Engineer: The target is a dUTPase-like domain-containing protein from the spider mite Tetranychus urticae, possibly just one domain of it, and the binder is a nanobody.

Target sequence: MSFIYCKCSSTPSIIAQAKDKLGYIIYSTADVKLSPNQSAIIKTGIRLKPPQSTFVQCSASPNLLNRSVFVIAPVIKNTFDDEFIIILHNFNNSVVAINAYDELALITLCRAEVSTWTHLPILENFAD

Starting nanobody: QVQLVESGGGLVQAGGSLRLSCAASGSDFSTLQLGWYRQAPGKQRELVAAITSNSRTLYADSVKGRFTLSRDNAKNTVYLQMNSLKPEDTAVYYCNVHSEDDYWGQGTQVTVSS

Structure prediction before any mutation:
Amino acid sequence: MSFIYCKCSSTPSIIAQAKDKLGYIIYSTADVKLSPNQSAIIKTGIRLKPPQSTFVQCSASPNLLNRSVFVIAPVIKNTFDDEFIIILHNFNNSVVAINAYDELALITLCRAEVSTWTHLPILENFAD
Amino acid sequence: QVQLVESGGGLVQAGGSLRLSCAASGSDFSTLQLGWYRQAPGKQRELVAAITSNSRTLYADSVKGRFTLSRDNAKNTVYLQMNSLKPEDTAVYYCNVHSEDDYWGQGTQVTVSS
Repeated sequence: MSFIYCKCSSTPSIIAQAKDKLGYIIYSTADVKLSPNQSAIIKTGIRLKPPQSTFVQCSASPNLLNRSVFVIAPVIKNTFDDEFIIILHNFNNSVVAINAYDELALITLCRAEVSTWTHLPILENFAD
Repeated sequence: QVQLVESGGGLVQAGGSLRLSCAASGSDFSTLQLGWYRQAPGKQRELVAAITSNSRTLYADSVKGRFTLSRDNAKNTVYLQMNSLKPEDTAVYYCNVHSEDDYWGQGTQVTVSS
């Protein structure tokens, strides 16, 4: 299973497969300083198109988490048609510097189960 | 529009050193980010090292501490110094410009004998 990506800026992120082959590493495209409790947007310069019934999940790298920097990114579905961005937030009490080519995140291709949901209008015991 | 010419490949014994060069033309070199990738037979091309326009570097874990990437903006050239070479480093090495219009060189063969 694979997904398509394309570059959409003059300085797109480098993308490298993780050693365990369970995703791809996204590296910072820019130097950014984060003051305590500040957020910043990192534009990756790439667009992603996962297969139908799949989505891309973004998880922070251990390097950022060890420095109390959290990573927030949208779930990317097959219908998403915009540049992939990563939001960083500094929970540390001091300035944290993020350099270009720092490891930011791991992106993982995940399957989504297609389902229908049944509404129970009254509280009932679930059948076995 | 951007042309990349690699040089410096060859045959070397394990533990030896090589220096690869990549000369770029056809664009303002000082704004480019460049990298080295390698491909062994039957394997996917993998990142070896990359350098930003302001000389920040990234190395694959397998080469960290052994390879050094540098740039000379006056000569429009990036250099990959490869030390302590291992047979596992045997591959064709490609220079690349990381941009929306990907540019690749023709590659240079590096062979490390045991």

Where is the site?

Analyst: Mostly on target loops, including C8 to P12, I14, D31 and N99 to Y101, with K7 and Y27 on strands. Numbering is sequential along each chain, not an antibody scheme. Every structure and outcome here is computed, and nothing is measured.

Engineer: With the starting nanobody as the template, does T52I+D102G favour binding or disfavour it?

Analyst: It strongly disfavours it, by prediction. In the template, CDR2's T52 rests against target Y101, and CDR3's D102 forms a salt bridge with target K7. Glycine cannot supply that charge, but the mutant has no reliable pose, so either substitution could be responsible.

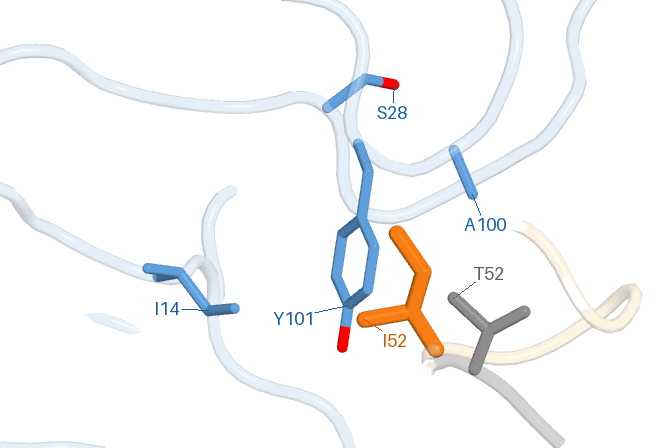
T52I overlaid on the template's pose near target I14 and Y101, with the old side chain gray, the new orange and target residues blue. Only one of the repeated predictions is pictured each time, with dashes for its possible hydrogen bonds; only those that persist from model to model count as bonds in the text.

Engineer: What is the expected effect of N54R+E100V?

Analyst: It is expected to diminish binding. Binder N54 hydrogen-bonds to target D31, and binder E100 makes a backbone hydrogen bond with target S9. Arginine could pair with an aspartate and valine keeps the backbone groups, so these contacts don't explain the loss, and the mutant's placement is uncertain.

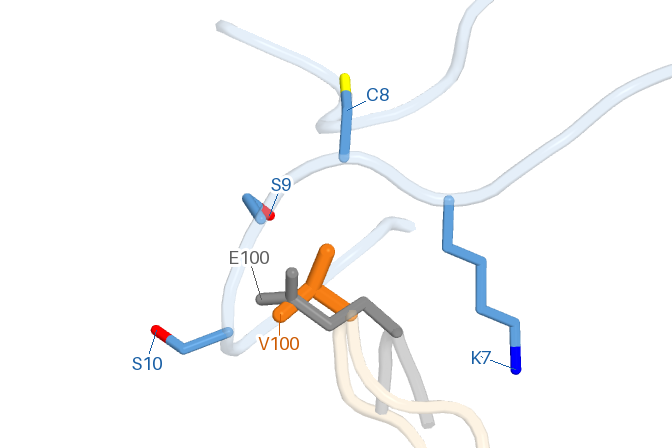
E100V beside target K7, C8, S9 and S10.

Engineer: Is binding impaired by S99A+D102N?

Analyst: Yes, severely in the prediction. Binder S99 only grazes the target around K7 to P12. Asparagine keeps the shape of binder D102 without its charge, which may cost the pairing with target K7, though no dependable pose shows it.

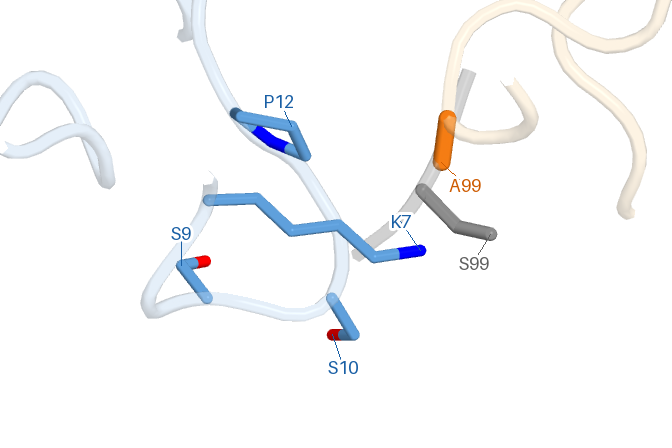
S99A near target K7, S9, S10 and P12.

Engineer: What does H98L+S99L do to affinity?

Analyst: It sharply reduces predicted affinity, leaving no convincing pose. Binder H98 lies against target I14. Two leucines strip the polar groups from this part of CDR3, which may suit the serine-rich target loop poorly.

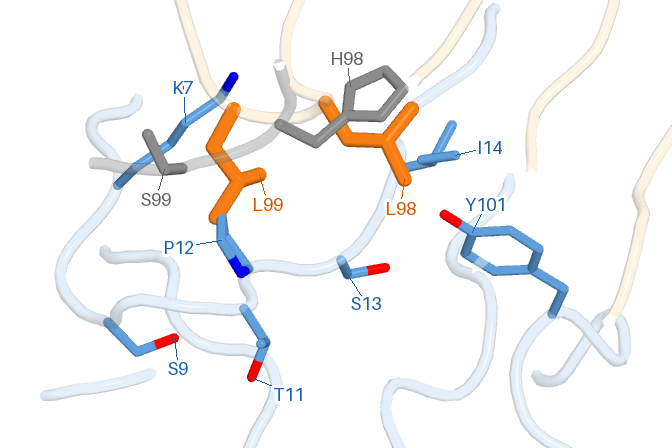
H98L+S99L overlaid on the template's pose near target K7, P12 and I14.

Engineer: Does the Q33A+L58Y+D102E mutant bind less or more avidly than the template?

Analyst: Far less avidly, as modelled. Alanine shortens CDR1's Q33, which touches target T11. Tyrosine enlarges CDR2's L58, which meets target I14, Y27 and Y101. Glutamate lengthens the partner of target K7. Without a trustworthy pose, I cannot separate the three.

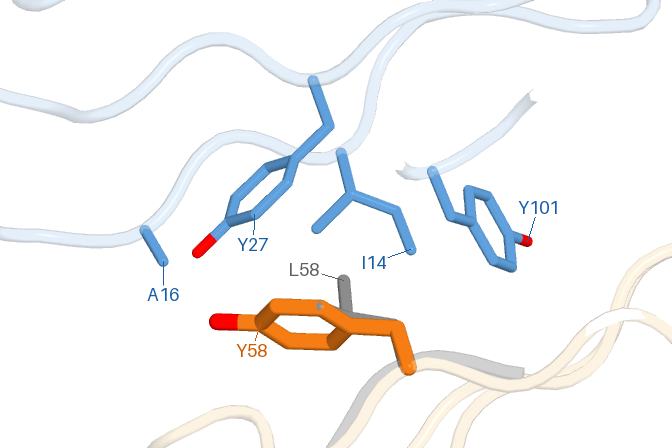
L58Y overlaid on the template's pose near target I14, Y27 and Y101.

Engineer: Is I51G+T52A+R56K an upgrade?

Analyst: No, it is a large predicted downgrade, with no settled pose. Binder R56 forms a salt bridge with target D31 and leans on target N99. Lysine keeps the charge but lacks arginine's broad, flat tip, while trimming binder I51 and T52 may loosen CDR2 beside target Y101.

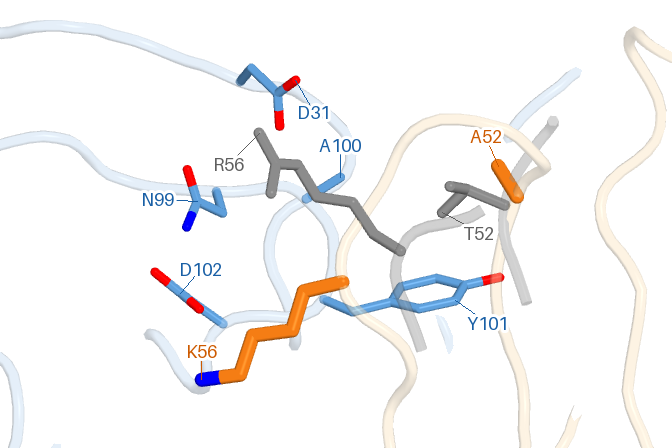
R56K and T52A overlaid on the template's pose near target D31, N99 and Y101.

Engineer: Does S99Y+E100Y favour binding or disfavour it?

Analyst: The prediction heavily disfavours it. Two large rings may crowd the close backbone approach between CDR3 and target S9, although the mutant cannot be placed with confidence.

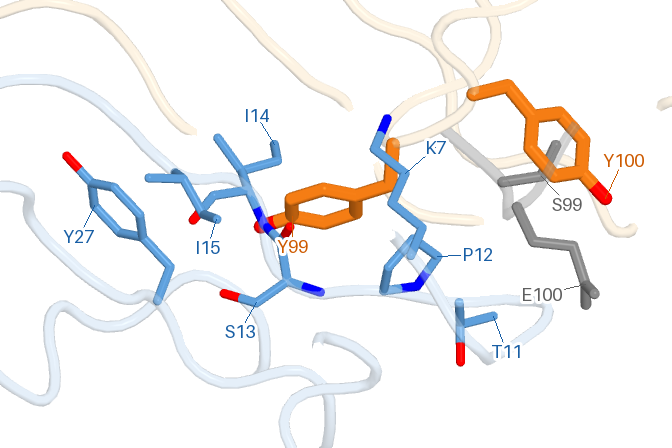
S99Y+E100Y overlaid on the template's pose near target K7, P12 and I14.

Engineer: What should we expect from T57D+L58I?

Analyst: Much weaker predicted binding, and no firm pose. Binder T57 only brushes target Y101, and aspartate adds a charge there. Isoleucine at 58 branches closer to the backbone than leucine, perhaps fitting less well against target I14, Y27 and Y101.

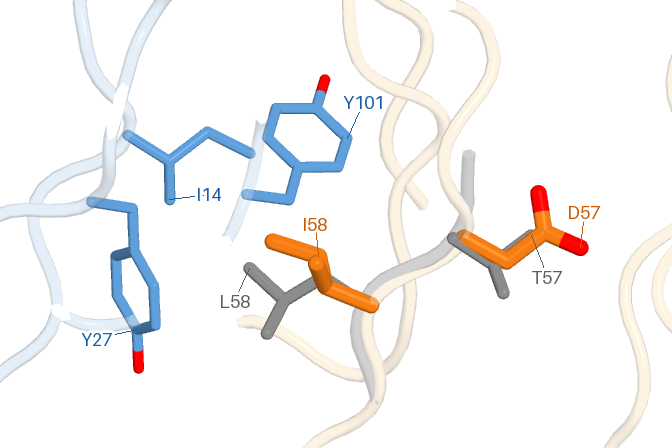
T57D+L58I overlaid on the template's pose near target I14, Y27 and Y101.

Engineer: Does A50R+T57D+D102G impair binding?

Analyst: Yes, greatly, as computed. CDR2's small A50 sits against target Y101, where arginine may not fit, and the acid facing target K7 is removed. The pose is too uncertain to apportion blame.

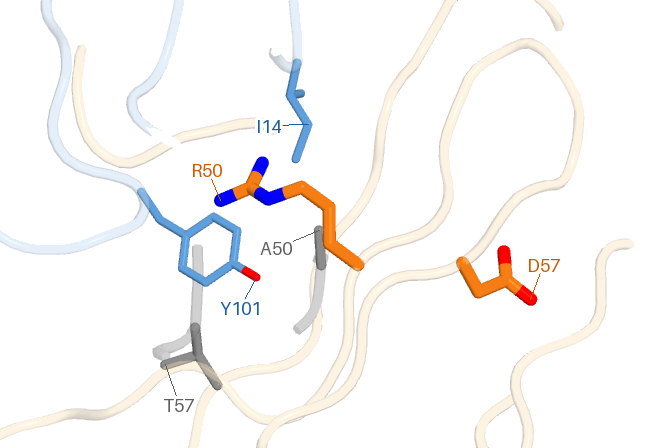
A50R and T57D near target I14 and Y101.

Engineer: What does T52N+N54K+S99T do to affinity?

Analyst: It raises predicted affinity, and this mutant becomes the template. Binder N52 keeps the packing on target Y101 and adds a hydrogen bond involving the backbone, while binder Q33 and R56 also come to touch that tyrosine. Binder K54 gives up the hydrogen bond to target D31, and T99 stays peripheral. A firmer hold on Y101 plausibly explains the gain, though no substitution is isolated.

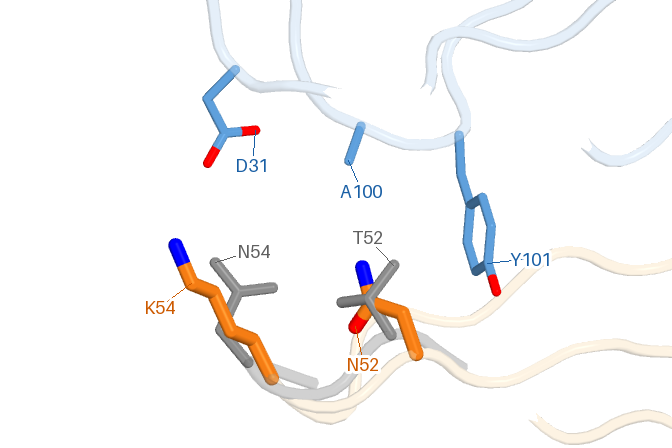
T52N and N54K beside target D31, A100 and Y101.

Engineer: Does A50D+L58Y bind less or more avidly than this template?

Analyst: More avidly, by prediction, so both carry forward. Binder D50 keeps alanine's contacts with target I14 and Y101 and adds a hydrogen bond to Y101. Binder Y58 meets the same three residues as leucine, with a ring that may suit the two target tyrosines. Binder Q33 shifts from target I14 and Y101 to T11, and framework L47 reaches target I14. L58Y also appeared in a losing mutant, so its companions evidently matter.

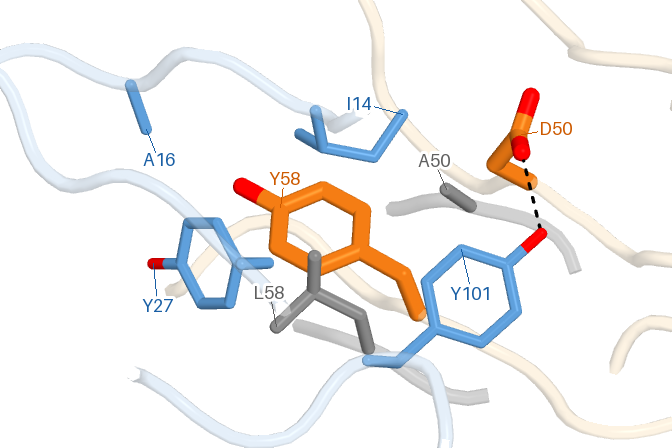
A50D+L58Y among target I14, A16, Y27 and Y101.

Engineer: Is Q33E+D50A+Y58L an upgrade?

Analyst: No, it is a predicted downgrade. Position 50 loses its hydrogen bond to target Y101. Binder E33 makes one instead, but abandons glutamine's contact with target T11 and its hydrogen bond to the target's P12 backbone. Binder L58 keeps the same partners as tyrosine.

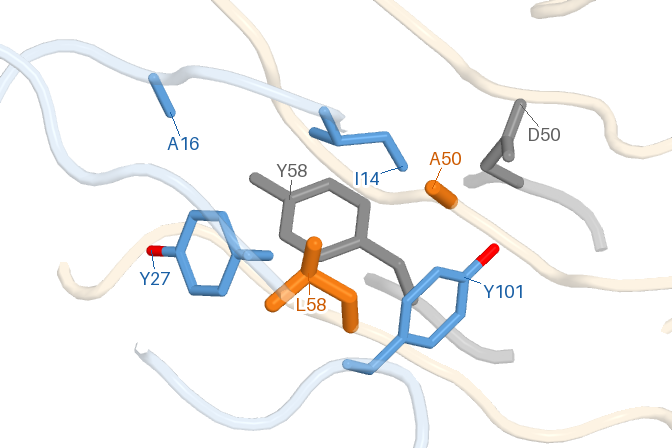
D50A and Y58L near target I14, Y27 and Y101.

Engineer: Does L32Y+T99S favour binding or disfavour it?

Analyst: It favours it in the prediction, giving a new template. CDR1 position 32 makes no lasting target contact either way, and the restored S99 only skims the target. Binder E100 gains packing on target C8, and binder D102 on target K7, so the benefit may come indirectly from how CDR3 settles.

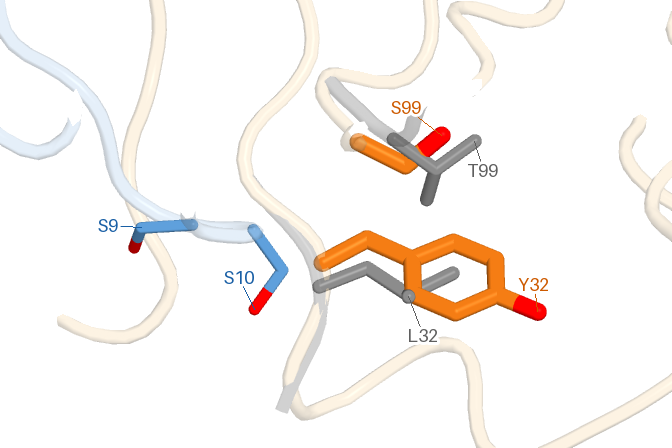
L32Y+T99S, shown with target S9 and S10.

Engineer: What is the expected effect of D50N+R56S+Y58P?

Analyst: It is expected to diminish binding greatly, with no credible pose. Serine cannot replace binder R56's salt bridge to target D31 or its reach along target N99 to Y101. Proline removes the ring at 58 and may distort the backbone. These could mask any effect of the milder D50N.

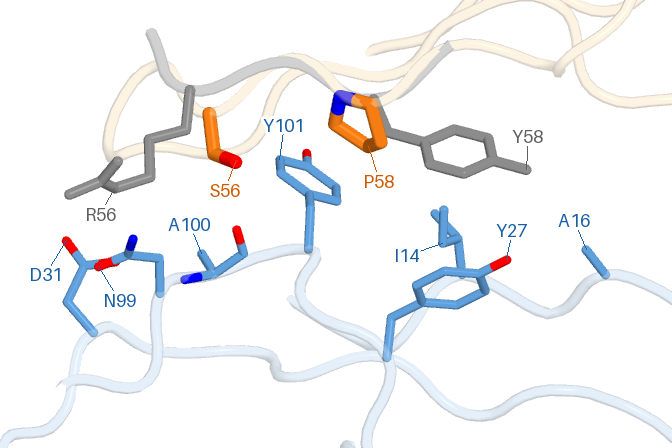
R56S and Y58P overlaid on the template's pose near target Y27, D31 and Y101.

Engineer: Is binding impaired by Y32L+Q33R?

Analyst: Yes, badly, as modelled. Binder R33 keeps the hydrogen bond to the target's P12 backbone but loses target T11. Binder H98 also loses its hydrogen bond to target K7 and its packing on P12, despite a new bond from binder S99 to K7. Arginine may disturb neighbouring CDR3, though undoing Y32 could contribute.

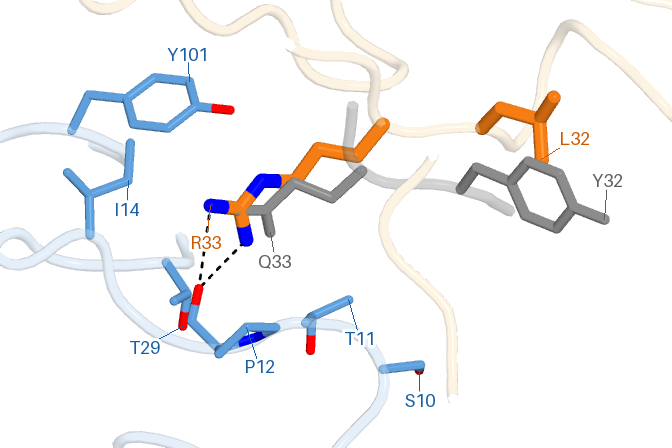
Y32L+Q33R near target T11, P12 and I14.

Engineer: What does L34M+D50A+Y58L do to affinity?

Analyst: It reduces predicted affinity a great deal. Binder position 34 has no stable target contact before or after. Position 50 again loses its bond to target Y101, binder Q33 swings from target T11 to Y101, and binder D102 loses packing on target K7. Both reversals of 50 and 58 lose, which supports that pair without separating its members.

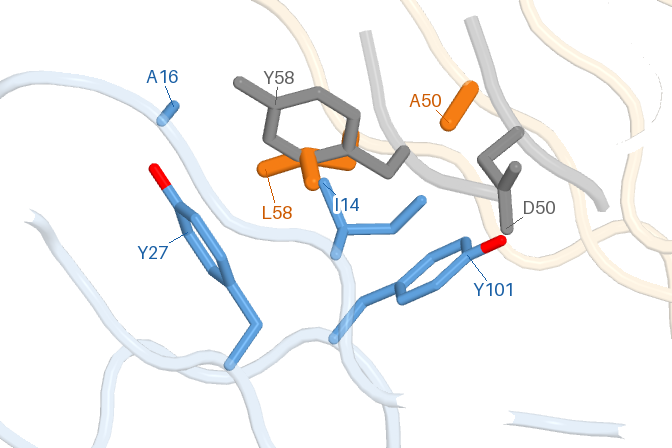
D50A and Y58L beside target I14, A16, Y27 and Y101.

Engineer: Does N52F+R56G+T57V bind less or more avidly than the template?

Analyst: Far less avidly, by prediction, and its placement is unresolved. Glycine removes the salt bridge to target D31, and phenylalanine may be too bulky where binder N52 meets target Y101. The valine replaces a residue with only marginal contact.

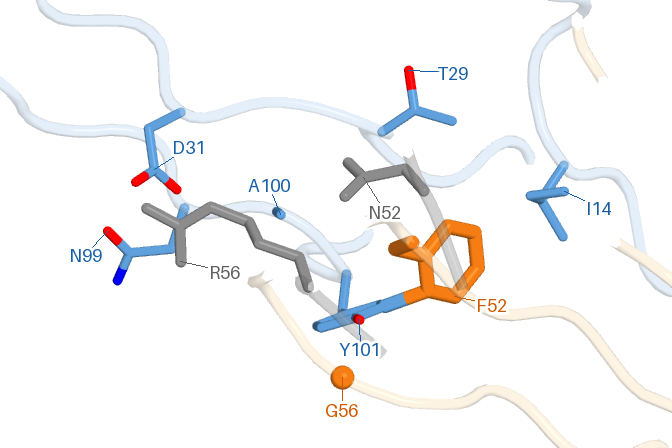
N52F and R56G overlaid on the template's pose near target D31, N99 and Y101.

Engineer: Which design is best overall?

Analyst: The one carrying L32Y+A50D+T52N+N54K+L58Y. It is predicted to bind far better than the start, with a confidently modelled interface.

Final nanobody: QVQLVESGGGLVQAGGSLRLSCAASGSDFSTYQLGWYRQAPGKQRELVADINSKSRTYYADSVKGRFTLSRDNAKNTVYLQMNSLKPEDTAVYYCNVHSEDDYWGQGTQVTVSS

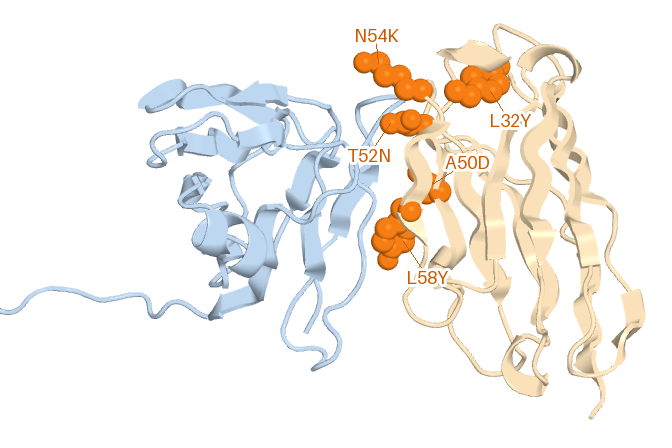
The final complex, with the target pale blue, the binder pale orange and side chains that differ from the start as orange spheres.

Engineer: What does this target want from a binder?

Analyst: The predictions favour surrounding target Y101 with CDR2: compact polar residues at 50 and 52, hydrogen bonds involving the backbone at 51 and 52, and a tyrosine at 58 that also covers target I14 and Y27. They favour arginine at 56 for target D31, and aspartate at 102 for target K7, which binder N96 and H98 also hydrogen-bond. Glutamine at 33 suits target T11 and P12, and tyrosine at 32 may help indirectly.

They disfavour mutants that replace binder R56 or D102, even conservatively, put a charge at 33, or add bulky side chains at 52 or 99. Since every substitution comes with others, these are preferences inferred from combinations.